The binder covered a largely hydrophobic β-sheet face, bordered by polar loops, on a gp53-like domain-containing protein from Citrobacter.

Target sequence: MSPIDYVRIPDKPGGLIIQWGTTPIIPKASWVDVTFPIPFPSSFLSLMAIFKEANSGCIEYRPYSGASLLTGCQIGEGGAAHYSGSNRAIYIAIGQ

Starting 75-residue minibinder: MELEFLFKLEVEIDGFDVVLNAFKESEPDVYQQIVSLNGHKLYLRVAFKDGIGRITPTDENDNPLTPEEFKKLIQ

The two are predicted to dock like this:
């Protein structure tokens, strides 16, 4: 079983691509790089992510510097609603 | 406004049994998702603005969860 994978939903022309995986450990006040299993061919729509540990709330994502969200993103903790310590998140990215 | 169903995903990610029901709001760049993690249900609001997406765990009424509330849901 792969911890990083994707699926294409063929019930729509130009179908949705749903990709998922885990992040590296996200240090406090820091961003980590995530590379999607495959590049989205056309567009990025959204990303879900949840910290695996009970000590975190919001998560933020953004494009790499000078890049689009088609190939991956940076993921970081979202503001003051977090605890100290190492955090890893699971993510699901959606695009076309 | 009515939510548009996008997809349902059932997958194991890093030891979590995830059931995701993803919906899009009529507002651009805003999504809501209903997630079950190892049988515990929670809601996520996802909004992308000014180059940053923010993913906020909420209750079913779109109120942000406190850290204590979030912890109870994922234990």
């Amino acid at each position: 079983m792969s911890p990083i994978d994707y699926v294409r939903i063929p019930d729509k022309p130009g179908g949705l691509i749903i990709q998922w995986g885990t992040t590296p450990i996200i240090p406090k006040a820091s961003w980590v790089d995530v590379t999607f299993p495959i590049p989205f061919p056309s567009s990025f729509l959204s990303l879900m992510a949840i910290f695996k540990e009970a000590n975190s709330g919001c998560i933020e994502y953004r494009p790499y510097s000078g890049a689009s969200l088609l190939t991956g993103c940076q993921i970081g903790e979202g503001g003051a609603a977090h605890y100290s310590g190492s955090n890893r998140a699971i993510y699901i990215a959606i695009g076309q | 406004m009515e939510l548009e169903f996008l997809f349902k995903l059932e997958v194991e990610i890093d030891g979590f049994d995830v059931v995701l029901n993803a919906f899009k709001e009529s507002e651009p760049d805003v999504y809501q998702q209903i997630v079950s993690l190892n049988g515990h249900k929670l809601y996520l609001r996802v909004a992308f603005k000014d180059g940053i997406g923010r993913i906020t765990p909420t209750d079913e009424n779109d109120n942000p969860l406190t850290p204590e509330e979030f912890k109870k849901l994922i234990q």

The binder laid its own sheet across target W20, M48, I50 and I92, paired its fifth strand with target I59 and Y61, and rested a helix near the target's K52–S56 loop. All structures and changes in binding described here were computed, and none was checked by measurement.

The first trial, I74R in the binder's helix, left the modelled interface about as good as before. Isoleucine had rested against target E53, whereas arginine lay on target I50 and hydrogen-bonded to the backbone of F51 and K52. Binder F70 lost I50, perhaps offsetting the gain. The starting design remained the current lead.

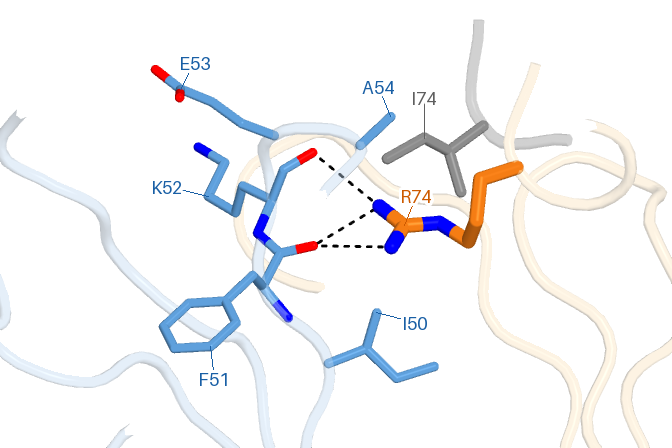
I74R near target I50, F51, K52 and E53, with the old side chain gray, the new one orange and target residues blue. Here and below, any dashes link polar atoms that lie close in one sampled model; the text follows the consensus of the predictions, so the two can differ.

With E12R/I13K in the first strand, the design was expected to be a weaker binder. R12 lost the glutamate's contact with target M1. K13 kept target W20 and reached P3, but gave up G21, I90 and I92. A charge probably suited this hydrophobic patch poorly, though the substitutions were not separated.

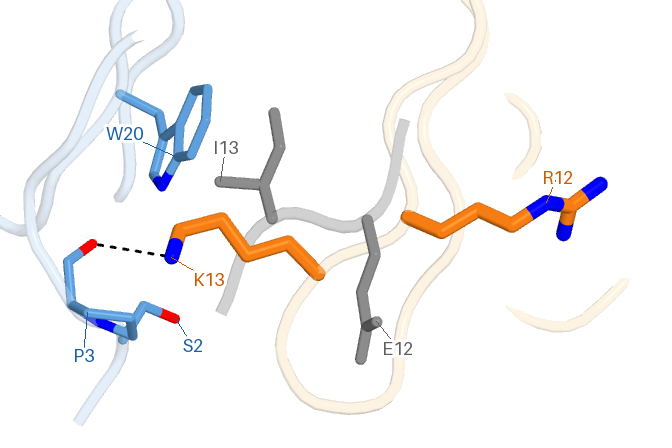
E12R/I13K near target S2, P3 and W20, with the old binder laid onto the new pose.

The modelled interface deteriorated with I55Y in the fifth strand. Tyrosine kept the backbone pairing with target I59 and added hydrogen bonds to target S46 and the L47 backbone, but lost isoleucine's packing against A49 and I59. A compact aliphatic side chain apparently fitted better.

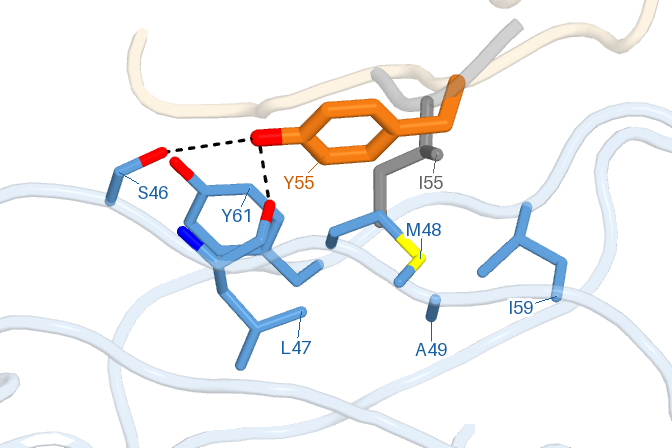
I55Y among target S46, L47, M48, A49, I59 and Y61.

Y31L/Q33I, in the third strand, was expected to be a much weaker binder. Y31 had lain against target S46 and Q33 against target M48. The variant could not be placed reliably on the target, so its contacts were unknown, as was each substitution's share of the loss.

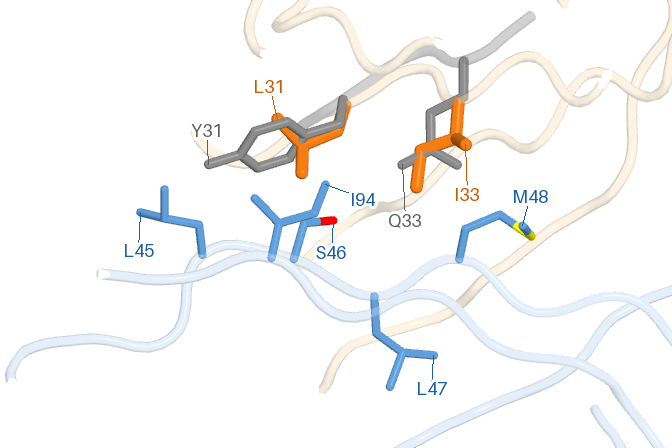
Y31L/Q33I laid onto the earlier design's pose, near target S46, M48 and I94.

Changing the helix with K71W/I74F made little difference to the modelled interface. Tryptophan met target A54 just as lysine had, while phenylalanine left target E53 and only grazed I50. The larger rings seemed to find little extra surface to cover.

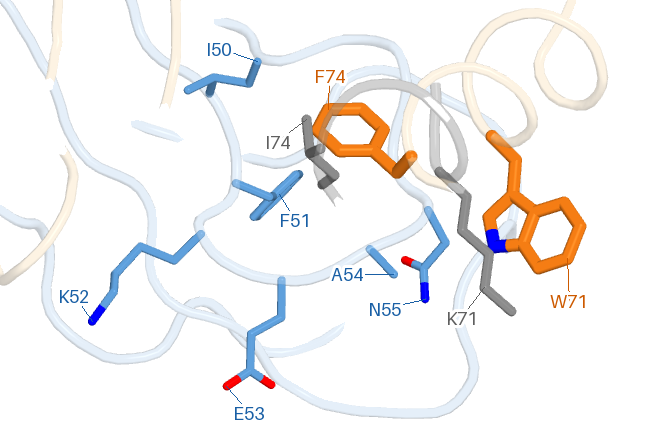
K71W/I74F beside target I50, E53 and A54.

N21E, in the second strand, was expected to bind about as well as the current lead. Neither asparagine nor glutamate made lasting contact with the target, which probably explained why the charge was tolerated.

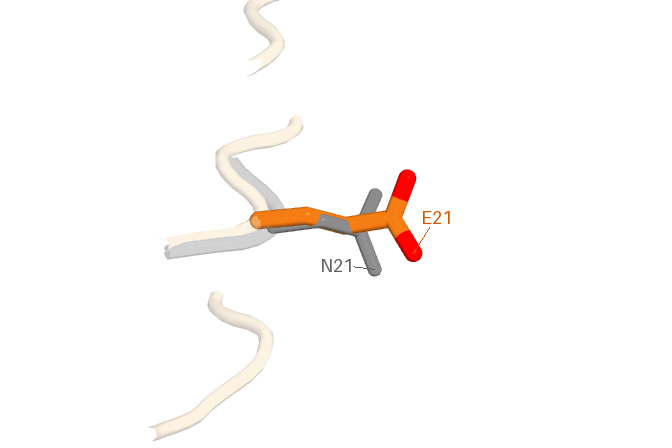
N21E, with no target residue close enough to be drawn.

After F48I in the fourth strand, the modelled interface was essentially as good as before. Phenylalanine had packed against target Y61, which isoleucine scarcely reached, suggesting that this aromatic contact was dispensable.

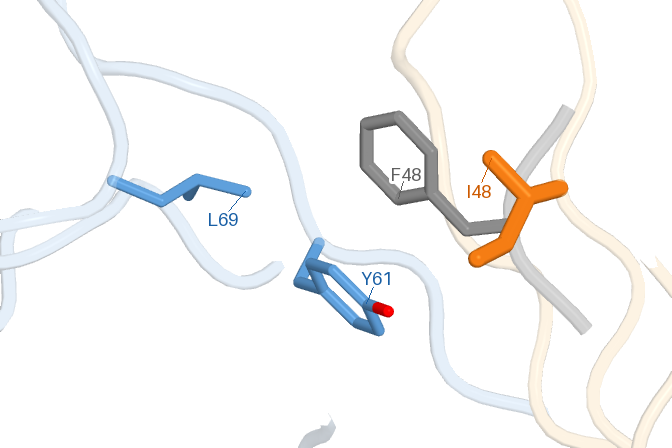
F48I near target Y61 and L69.

L42P, in the same strand, was expected to be a far weaker binder. Leucine had made no consistent target contact, yet the proline variant had no dependable binding pose. Proline lacks a backbone NH and restricts the chain's geometry, so it may have disrupted the binder's own sheet.

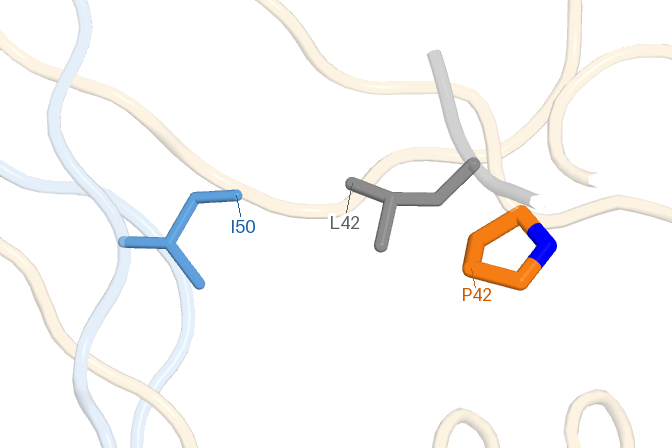
L42P laid onto the earlier design's pose, near target I50.

With Q33Y in the third strand, the modelled interface improved greatly. Tyrosine retained glutamine's contact with target M48 and hydrogen-bonded to target S46, while binder Y31 gained target I94. Glutamine had also bonded to S46 in the first trial without overall benefit, so the advantage plausibly lay in combining a hydroxyl with a rigid ring against methionine. This variant became the current lead.

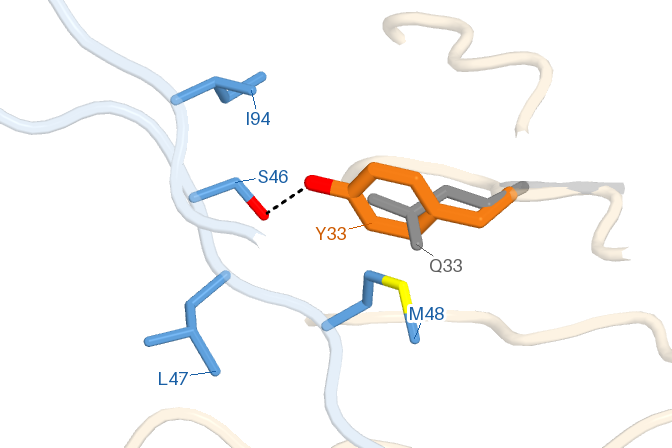
Q33Y beside target S46, L47, M48 and I94.

Adding F5W/F16Y left the modelled interface at much the same level. In the first strand, either ring at position 5 only brushed target K12. In the second, Y16 kept phenylalanine's packing on target K52 and added a hydrogen bond to its backbone, to no evident advantage. Neither substitution was kept.

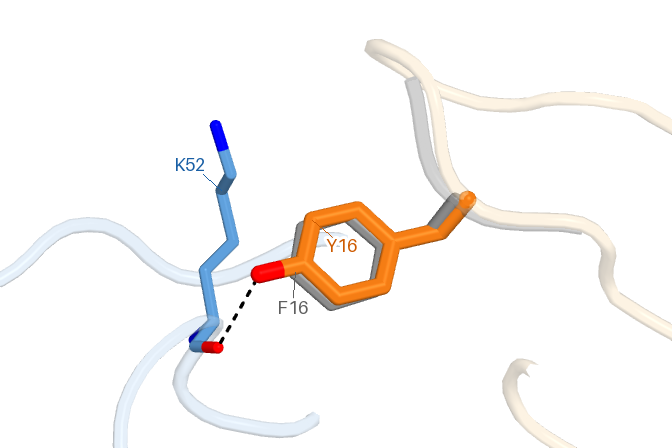
F16Y beside target K52.

The D62G/I74R variant was expected to be a stronger binder. Loop position 62 had no regular target contact before or after. In the current lead, I74 had touched target A54 and N55; arginine packed on I50 and A54 and bonded to the F51 and K52 backbone, while binder F70 regained I50. Arginine can donate hydrogen bonds to exposed carbonyls, but I74R alone had been neutral in the starting design, so neither substitution could claim the gain. Both joined Q33Y in the current lead.

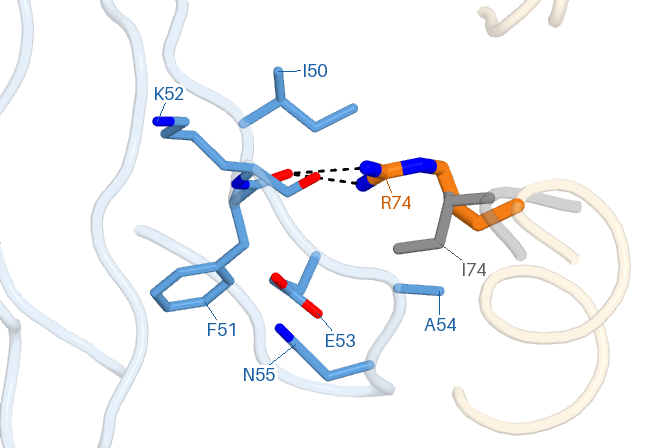
I74R beside target I50, F51, K52, A54 and N55.

L42S caused no appreciable change in the modelled interface and was not retained. Leucine by now rested on target I50, which serine hardly reached. Tolerance of so small a side chain supported the inference that proline's effect here had come through the backbone.

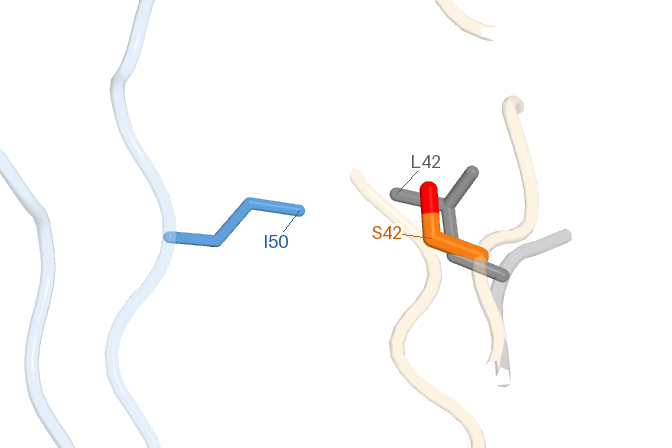
L42S near target I50.

With F70M in the helix, the design was expected to be a comparable binder, and the current lead stood. Phenylalanine had covered target I50, whereas methionine met target S56. Binder R74 also lost I50, but binder V35 and L44 picked it up, possibly compensating.

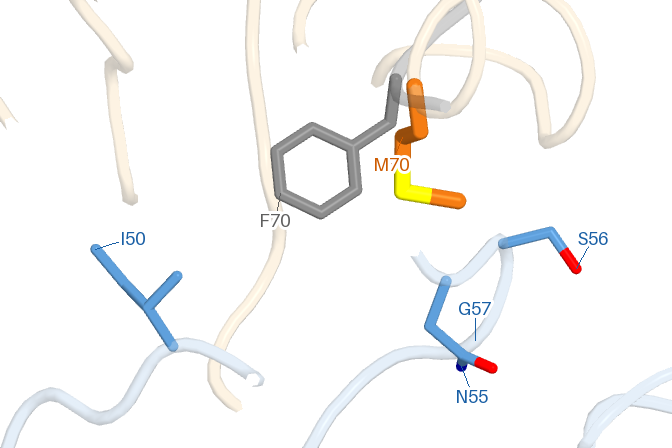
F70M near target I50, N55, S56 and G57.

G53V, in the fifth strand, made the modelled interface deteriorate. Valine preserved glycine's backbone hydrogen bond with target Y61 and added packing against it, but binder F48 lost target Y61 and L69. Since trimming F48 had been tolerated earlier, that loss was an incomplete explanation; valine may also have crowded the paired strands.

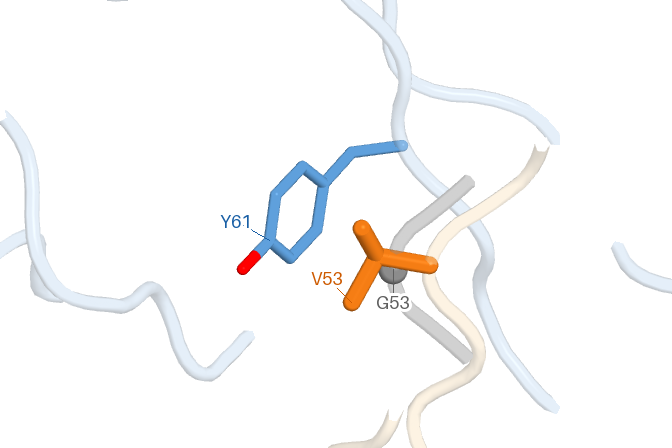
G53V beside target Y61.

L20K, in the second strand, was expected to be a much weaker binder. Lysine touched target M48 and I92 just as leucine had, although binder L37 lost target I50 and binder V46 lost target Y61. The likely cost was burying a charge among hydrophobic residues.

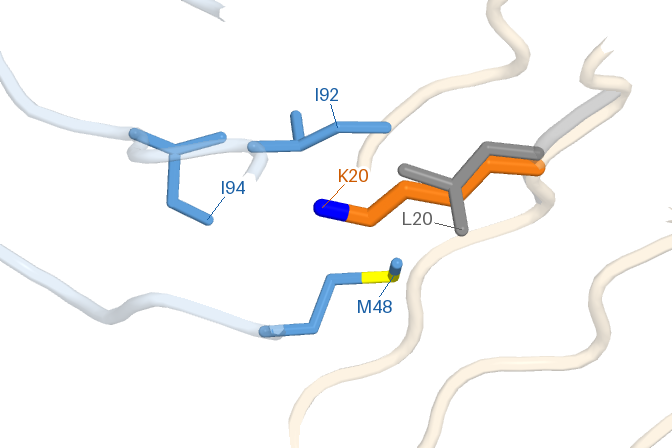
L20K among target M48, I92 and I94.

With Y33S/I52L, the modelled interface deteriorated. Serine lost tyrosine's hydrogen bond to target S46 and most of its contact with M48. In the fifth strand, L52 kept isoleucine's contact with target E60 and added target W31. Losing the tyrosine was the likelier cause, given the Q33Y result, but neither substitution was tried alone.

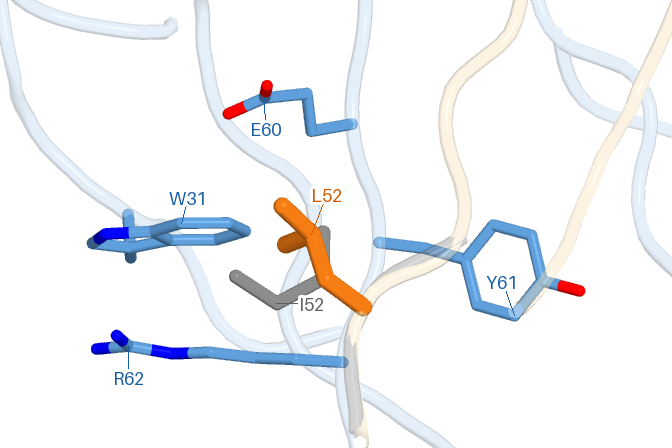
I52L near target W31, E60, Y61 and R62.

The best design overall carried Q33Y/D62G/I74R and was expected to be a far stronger binder than the start, with a confidently modelled interface.

Final sequence: MELEFLFKLEVEIDGFDVVLNAFKESEPDVYQYIVSLNGHKLYLRVAFKDGIGRITPTDENGNPLTPEEFKKLRQ

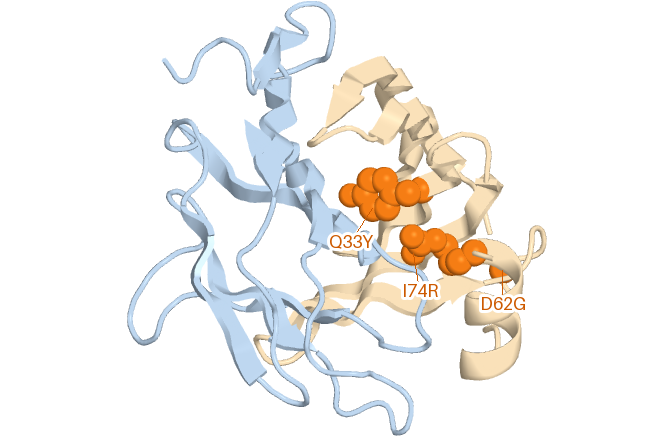
The final complex, with the target pale blue, the binder pale orange and side chains that differ from the start as orange spheres.

For this target, the predictions favored hydrophobic coverage of the sheet, with polar contacts around its margins. Binder F7, L9, V11 and I13 covered the patch formed by target I18, W20, I90, I92 and I94, and binder L20 lay on target M48 and I92. The clearest preference was for tyrosine at binder position 33, spanning target M48 and S46, with binder Y31 alongside.

At the strand pairing with target I59 and Y61, the predictions favored glycine at binder position 53 and isoleucine at 55. Binder R74, bonded to the target's F51 and K52 backbone, was favored in the company of G62 and Y33. Salt bridges from binder D14 to target K52 and binder R54 to target E60 were present in both the starting and final designs, though their value went untested.

The models argued against charge at binder position 20 and probably 13, extra bulk at 53 or 55, proline at 42, and possibly the loss of tyrosine at 31. They tolerated the changes tried at binder positions 5, 16, 21, 48, 70 and 71, and an added hydrogen bond did not by itself ensure stronger predicted binding.